Q: What is the target, and what is set against it?

A: The target is a SnoaL-like domain-containing protein from an unclassified Microbacterium, and the sequence shown may be only one domain of it. The binder is a minibinder of 69 residues. Each chain is numbered from its first residue.

Target sequence: MGAEERILQELASSWVSLAAEYAENAAGVTAYYIYGSSEHGASTANAYFEQDGVVVFPGALVGADRSLVRSMMSTLVSDMKDAGAAFVAAGLAAPTEYRLEYRVEGGKLDLQLEFEQLYGPGLRDRSPIVGIEYWLGDRAPKLIRGS

Starting binder, the first working design: EEDEIEVFVAGPVDDDDDHEYIDFFKLPSRSAVPALAEAVAAAGGAAVLSAVELDELLGEDFDEIRRRR

The predicted pose of the binder on its target:
Amino acid sequence: MGAEERILQELASSWVSLAAEYAENAAGVTAYYIYGSSEHGASTANAYFEQDGVVVFPGALVGADRSLVRSMMSTLVSDMKDAGAAFVAAGLAAPTEYRLEYRVEGGKLDLQLEFEQLYGPGLRDRSPIVGIEYWLGDRAPKLIRGS
Amino acid sequence: EEDEIEVFVAGPVDDDDDHEYIDFFKLPSRSAVPALAEAVAAAGGAAVLSAVELDELLGEDFDEIRRRR
């Protein structure tokens, strides 16, 4: 098994386990969407849950202990940064974006990576704060709500 | 060396007692906070909380979650 595959398997396992632990008492959860961005020295990661057909922020997941959201997000970022460091240590390019979809029924995992800069002038003109919207489109929970 | 900081993004508040944290960033320095705050404001006006203030209050929860076996 090559270094890239090992690093990604460890990251995916850690991310899915953390999301599953957070969602363990929530009913109706059919998927986890775990997003990570690391470019320009800034890192962010979050997990989003499809519950009863609607993708929600982790704090809006019915049945979960939302006091754990901050710790969950911090750990997702830490795991991503560890994976990035492992890529560099192996002489490999580290991804700038991770998109992990986990389907609970069947345990199917899909991981998409990007290696190019995605945000900035002439590119996506927003922050990775709305990265889930670039991934899931209209299905994404919106950072912006009607006031 | 450079002090990386942690920033939590809160969602819009309809209830003064509860903040829903909707995102988390590790930033390379405090000088990156204004750009993140601008992006949050452009996306709909969530408050940005400095992790420096939160770190004094919240440190032990991170250890509990990381201790997954």

Q: Which part of the target does the binder face?

A: A mixed surface. One helix presents R66, R70, M73, V77 and K81, so positive charges alternate with greasy side chains. Beside it lies a strand with S43, T44 and N46, and around them are loops carrying G41, F57, P128, I129 and L143. The binder lays its second strand, residues 20 to 26, along the target's strand, with acids such as E4 and D18 near the lysine and arginines.

Q: How far can the comparisons be trusted?

A: Structures and outcomes alike come from a structure prediction model, not from measurement, and real binding may differ. Each round is compared with the working design, and its mutations are kept only if the prediction ranks them higher.

Q: Begin with I22V+P28R. What do the old residues do?

A: In the binder's second strand, I22 forms a backbone H-bond to the target's N46 and sits against F57 and L143. P28, in the loop after it, rests on G41 and A42. With both changed, the modelled interface deteriorates, so both mutations are dropped. The model settles on no trustworthy placement, leaving no new contacts to read. Valine is smaller than isoleucine and may fill the space by F57 and L143 less well, but the pair can't be separated.

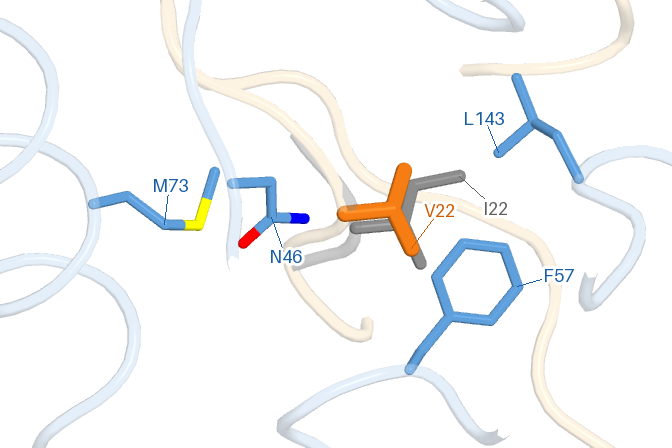
Close-up of I22V, with the old side chain in gray, the new one in orange and the target's N46, F57, M73 and L143 in blue. Here and below, any dashes link polar atoms that lie close in one sampled model; the description keeps to bonds found in a majority of the models.

Q: Now D61L, by itself. Does D61 touch the target?

A: Not steadily; it lies in a loop near the binder's end. The predicted effect of the leucine is negative, and D61 stays. As the only change, it owns the result, yet the contacts don't explain it, and the variant's pose is too uncertain to help.

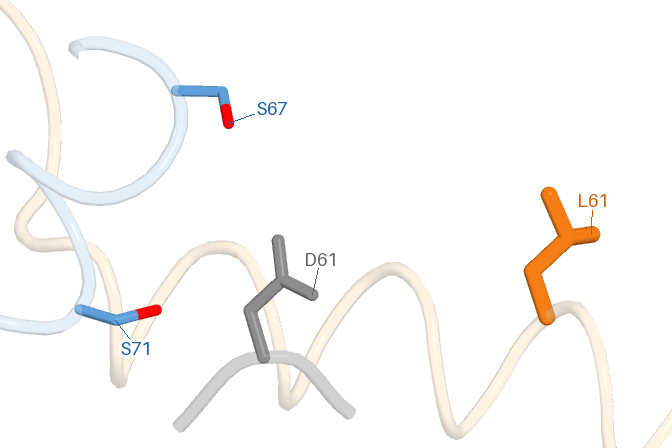
Close-up of D61L, the variant laid onto the earlier design's pose, with the target's S67 and S71.

Q: What about F8V+D18Q+L27V+R66H?

A: F8, in the first strand, covers the target's R70 and M73. D18, in a loop, makes a salt bridge with the target's R66. L27 only grazes G41 and A42, and the binder's own R66 has no steady contact. Together the four mutations are predicted to weaken binding, and none is kept. No reliable pose emerges. One likely factor is that glutamine has no charge with which to keep the salt bridge at position 18.

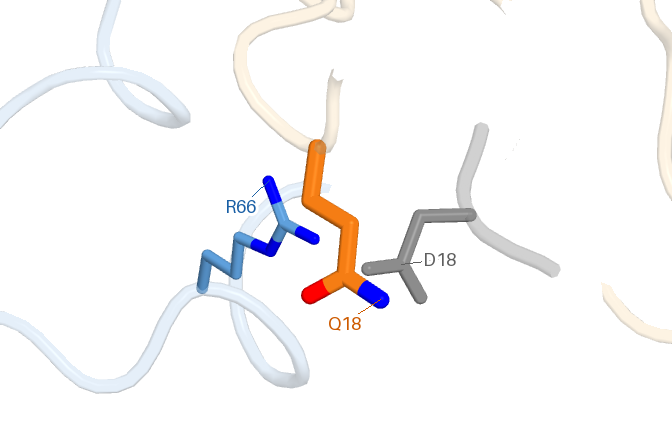
Close-up of D18Q, the variant laid onto the earlier design's pose, with the target's R66.

Q: F8 comes up again in F8Q+D61N. What is at stake?

A: The same cover over R70 and M73, this time exchanged for a polar side chain, while D61 again starts without a steady contact. The variant scores below the working design, which stands. Its placement isn't dependable. Glutamine is a poorer partner than phenylalanine for a nonpolar side chain like M73, which may contribute, though D61N changes too.

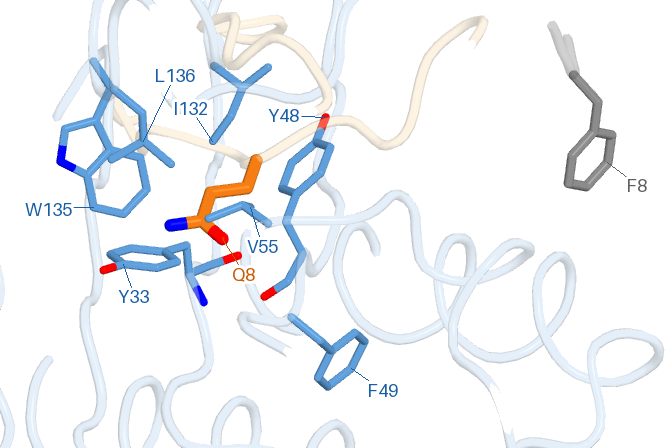
Close-up of F8Q, the variant laid onto the earlier design's pose, with the target's Y33, Y48, F49, V55, I132, W135 and L136.

Q: Then E20K+L27H?

A: E20 opens the second strand and lies against the target's G59; L27, near the strand's end, has only slight contact with G41 and A42. The modelled interface deteriorates with this pair, and neither is carried forward. The new side chains can't be placed with confidence. Lysine reverses the charge at position 20, which is probably unwelcome on a surface already holding arginines and a lysine.

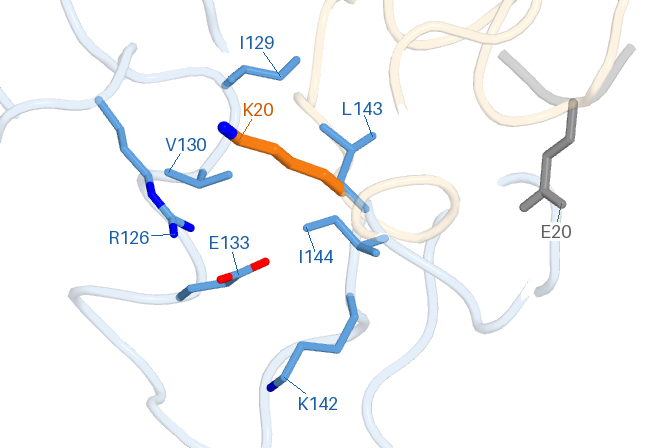
Close-up of E20K, the variant laid onto the earlier design's pose, with the target's R126, I129, V130, E133, K142, L143 and I144.

Q: F24K+P28A+F62L+R68L changes four places. Which matter at the interface?

A: F24 is the most involved: its backbone H-bonds to T44 and its ring lies over M73, S74 and V77. P28 covers G41 and A42, F62 makes light contact with R70, S71 and S74, and the binder's R68 has no steady partner. The predicted effect is negative, so all four revert. No firm pose is available. A charged lysine facing M73 and V77 is a plausible cause, but the other three changes share the blame.

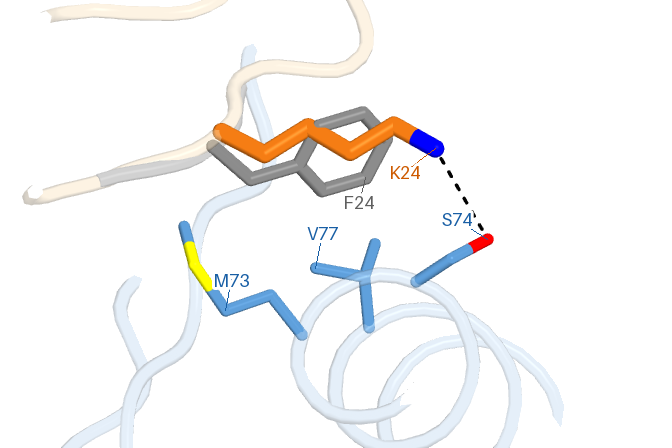
Close-up of F24K, with the target's M73, S74 and V77.

Q: And Y21D+L58I?

A: Y21, in the second strand, lies against the target's R70, and L58, in the second helix, just reaches the same arginine. The pair is predicted to weaken binding and is set aside. The contacts leave this unexplained: an acid near an arginine might be expected to suit it, and the model gives no trustworthy pose showing what happens instead.

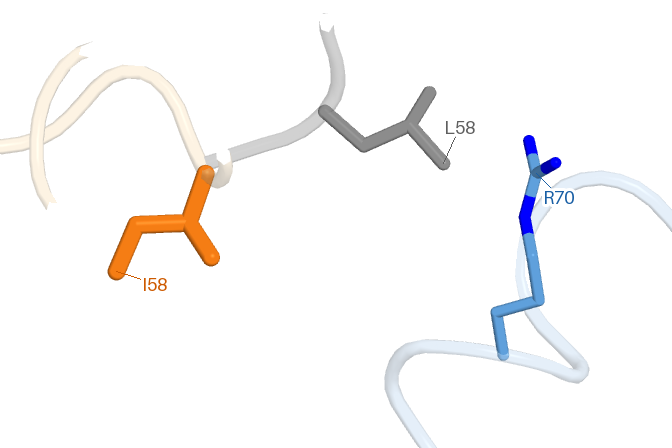
Close-up of L58I, the variant laid onto the earlier design's pose, with the target's R70.

Q: E4D+F62Y looks mild. What do those residues do?

A: E4, in a loop near the start of the binder, makes a salt bridge with the target's K81. F62 lightly touches R70, S71 and S74. Conservative as the swaps are, the variant scores below the working design, and E4 and F62 remain. There is no dependable pose. Aspartate keeps the charge but is shorter, so it may reach K81 less well; F62Y could also be responsible.

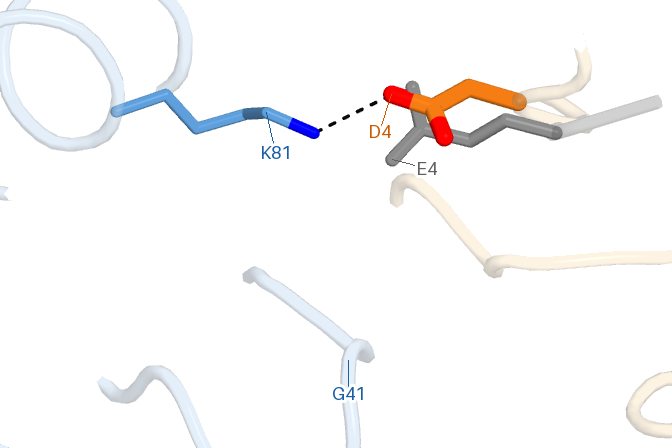
Close-up of E4D, with the target's G41 and K81.

Q: What does F25K+R68Y replace?

A: F25, in the second strand, sits against the target's T44, P128 and I129, while the binder's R68 has no steady contact. The modelled interface deteriorates, and the old pair stays. The variant's position is unresolved. Lysine brings charge to a place where phenylalanine meets proline and isoleucine, a likely mismatch, though R68Y isn't ruled out.

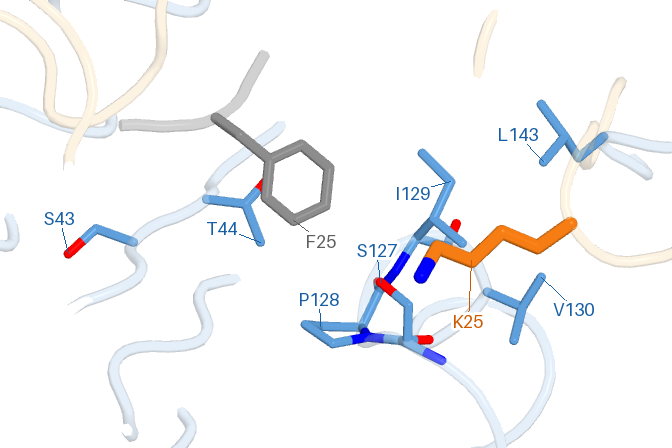
Close-up of F25K, the variant laid onto the earlier design's pose, with the target's S43, T44, S127, P128, I129, V130 and L143.

Q: Consider E4R+F8W+E20N+D23E.

A: Before the change, E4 pairs with K81, F8 covers R70 and M73, E20 lies on G59, and D23 rests against I129. The predicted effect of the four together is negative, and none is adopted. The model commits to no pose. Arginine at position 4 would put like charge near K81, a reasonable suspect, but nothing isolates it.

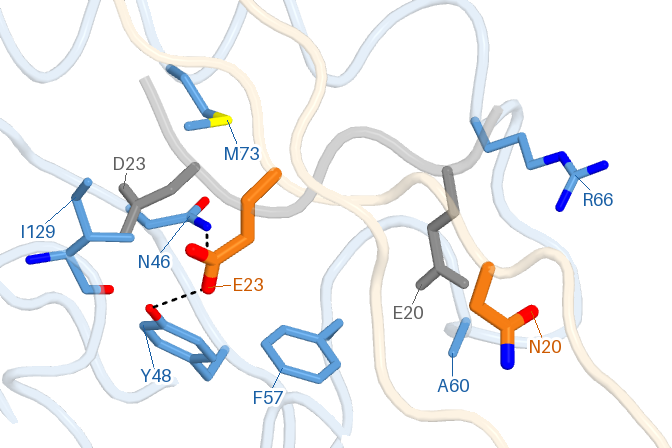
Close-up of D23E and E20N, with the target's N46, Y48, F57, A60, R66, M73 and I129.

Q: Next is K26V alone. What does K26 contribute?

A: Late in the second strand, K26 shares a backbone-to-backbone H-bond with the target's S43, and its side chain lies along V77 and K81. The valine is predicted to strengthen binding, and V26 joins the working design. The backbone bond to S43 and the contact with V77 both persist, while the one with K81 goes. Removing a positive charge from beside K81 probably helps, and here the gain belongs to a single mutation.

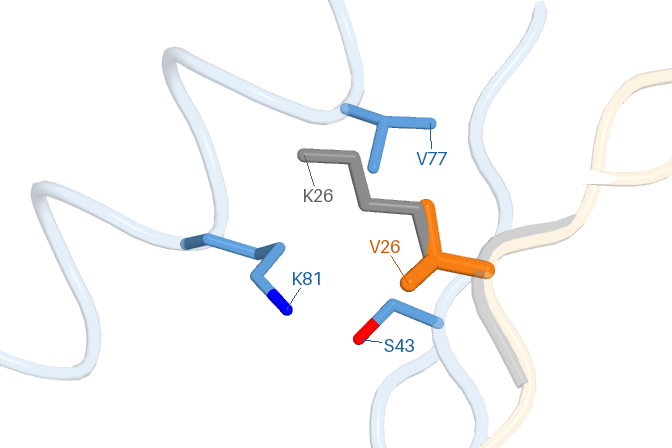
Close-up of K26V, with the target's S43, V77 and K81.

Q: With V26 in place, what of D14E?

A: D14, in a loop, makes a salt bridge with the target's R145 in the current model. Glutamate keeps the charge and is slightly longer. The modelled interface is essentially unchanged, so D14 stays. E14 loses the salt bridge and only brushes G146, which suggests that the bridge counts for little in this prediction.

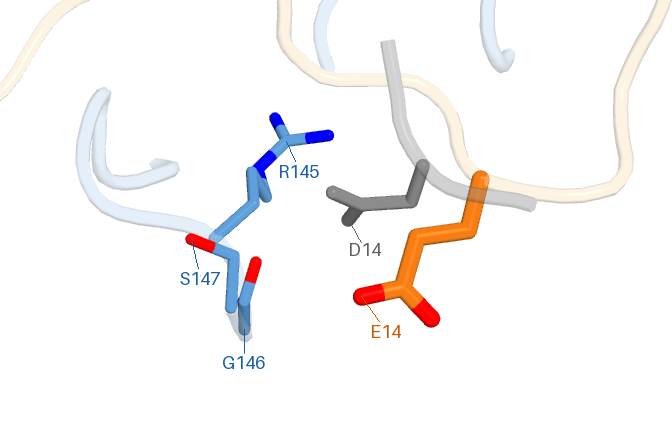
Close-up of D14E, with the target's R145, G146 and S147.

Q: F24D+L58Q returns to position 24. What is there now?

A: Still F24, with its backbone H-bond to T44 and its ring over M73, S74 and V77; L58 still barely reaches R70. The variant scores far below the working design, and both mutations are rejected. No credible pose comes with it. A negative charge set against M73 and V77 is the likelier problem, though L58Q came along too.

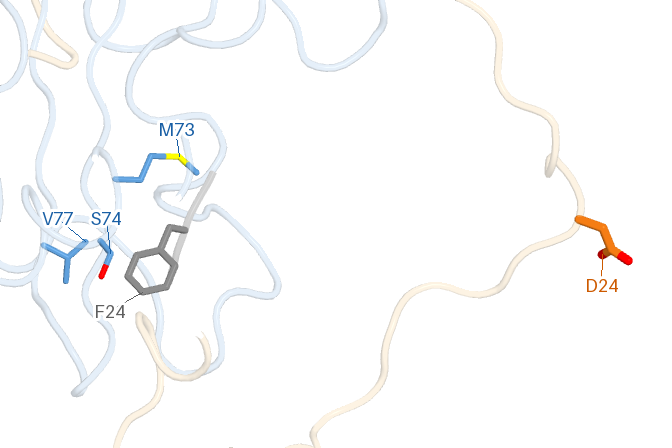
Close-up of F24D, the variant laid onto the earlier design's pose, with the target's M73, S74 and V77.

Q: Y21P+F24V+G45L+S50E also includes position 24. What do the four start from?

A: Y21 lies on R70, and F24 has the contacts just described. G45, in a loop, and S50, in the third strand, have no steady contact. The modelled interface improves, and all four mutations are kept. P21 now meets V69, R70 and M73; V24 keeps its backbone bond to T44 and its contact with M73; L45 reaches I129, L143 and R145; and E50 forms a salt bridge with R70. The binder also shifts: E6 gains an H-bond to S74, P12 meets I144 and V13 meets F57, while D23 leaves I129 and P28 leaves A42. New nonpolar contact and a new charge pair may both help, but the shares are unknown.

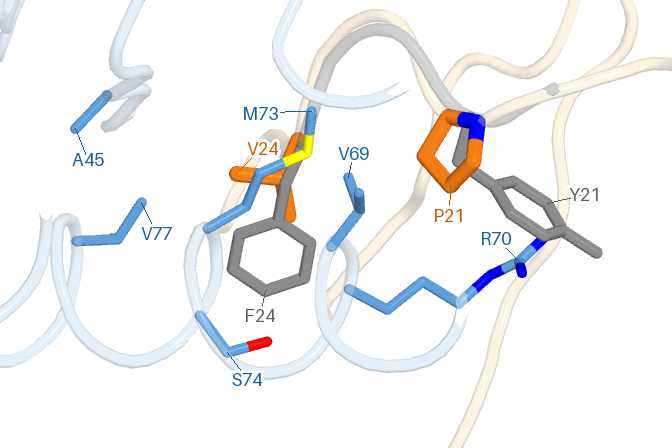
Close-up of F24V and Y21P, with the target's A45, V69, R70, M73, S74 and V77.

Q: From that design, what does P28D alter?

A: P28 now rests on G41 only. The aspartate leaves the prediction about level, so P28 stays. D28 does gain a backbone-to-backbone H-bond with G41 and a salt bridge with K81, and after a shift A32 and A39 find new contacts at G41, S127 and P128. But P21 loses V69 and M73, and V13 loses A60. Gains and losses may roughly cancel.

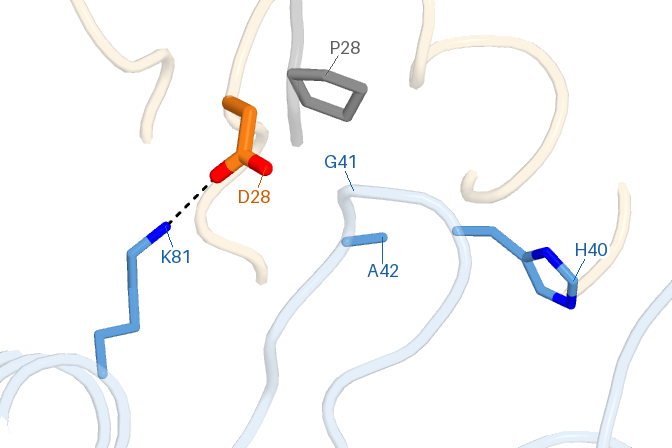
Close-up of P28D, with the target's H40, G41, A42 and K81.

Q: Now E6N+G44T+G59N+F62S.

A: E6, in the first strand, H-bonds to S74. G44, in a loop, shares a backbone-to-backbone H-bond with the target's G146. The binder's G59 and F62 have no steady contact in this pose. The four together are predicted to weaken binding greatly, and all are discarded. Without a reliable pose the cause stays open; threonine's added bulk where glycine sits close to the target is one possibility.

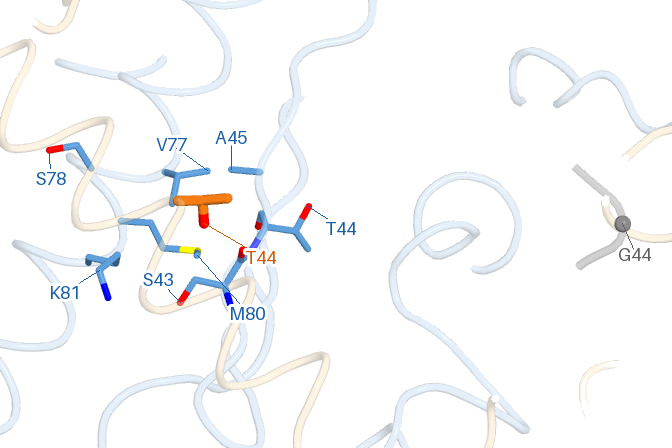
Close-up of G44T, the variant laid onto the earlier design's pose, with the target's S43, T44, A45, V77, S78, M80 and K81.

Q: What about D23A+A43L?

A: D23, in the second strand, H-bonds to T44 in the current model. A43, at the end of the first helix, makes a backbone H-bond to R145. The pair has a positive predicted effect, and both enter the working design. A23 loses the bond to T44 and only grazes M73, whereas L43 keeps its backbone bond and now lies against I129 and V130. V13 leaves A60. The larger nonpolar side chain at 43 plausibly helps, but the pair isn't tested apart.

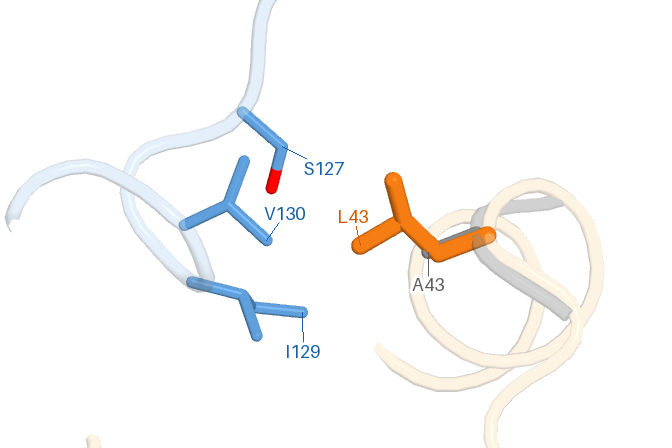
Close-up of A43L, with the target's S127, I129 and V130.

Q: And E1S+G11I?

A: E1, in the opening loop, and G11, in the first strand, both lack a steady target contact. The variant scores above the working design, and both mutations are kept. S1 still touches nothing steadily, and I11 only skims L143. Elsewhere, E20 gains G59, A35 gains G122 and E38 forms a salt bridge with R124, while P12 loses I144, V13 loses F57 and L43 loses its backbone bond to R145. The direct contacts are too slight to explain the result.

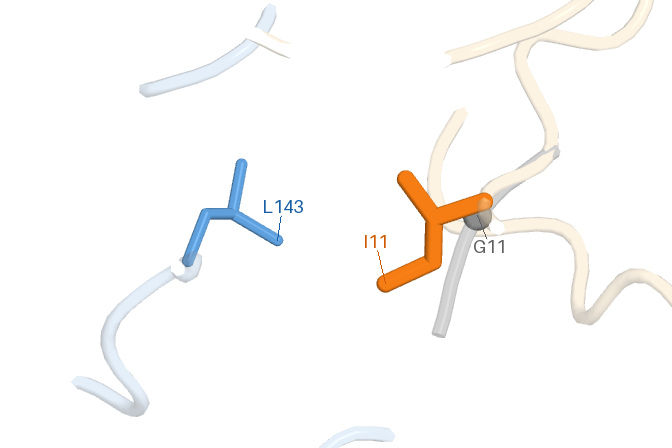
Close-up of G11I, with the target's L143.

Q: Which design ends up best?

A: The one from that last round. It carries K26V, Y21P, F24V, G45L, S50E, D23A, A43L, E1S and G11I, and it is predicted to be far better than the start, with a confidently modelled interface.

Best design: SEDEIEVFVAIPVDDDDDHEPIAVFVLPSRSAVPALAEAVAALGLAAVLEAVELDELLGEDFDEIRRRR

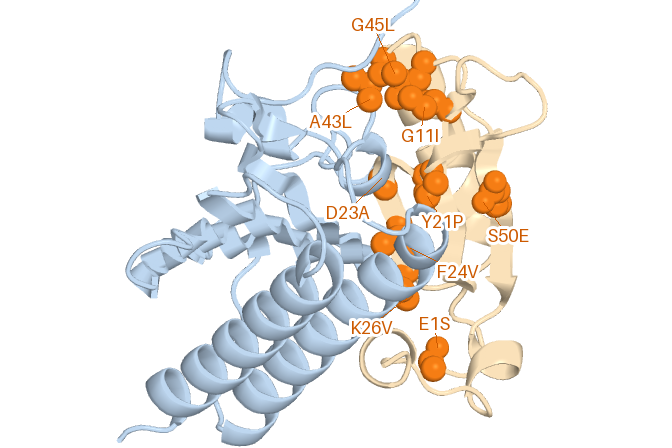
The whole final complex, target in pale blue and binder in pale orange, with the side chains that differ from the start as orange spheres.

Q: So what does this target want from a binder?

A: The predictions favor a nonpolar second strand flanked by acids. Along that strand, I22 meets F57 and L143, V24 meets M73, F25 meets T44, P128 and I129, and V26 meets V77 and K81. Position 26 gives the clearest lesson, since valine beats lysine there on its own. At 24, valine appears in a gaining group, while lysine and aspartate appear in losing ones, so charge there looks unwise. Position 8 seems to suit phenylalanine: valine, glutamine and tryptophan all sit in losing groups.

Leucines at 43 and 45 offer nonpolar contact to I129, V130 and L143, and P21 covers V69, R70 and M73, though each arrived with other mutations. Around this core, the target's positive residues favor acids: E4 by K81, D18 and E20 by R66, E50 by R70, E38 by R124. Lysine or asparagine at 20, and aspartate or arginine at 4, occur only in losing groups, so both the charge and the length of glutamate may matter.

An added salt bridge is no guarantee, however: P28D gains one with K81 and merely breaks even, and D14E loses one at no cost. Nor is a residue free to change because it touches nothing, as D61L shows. What to avoid, then, is charge against the nonpolar patch, extra positive charge near the lysine and arginines, and confidence in any single mutation that was only tried in company.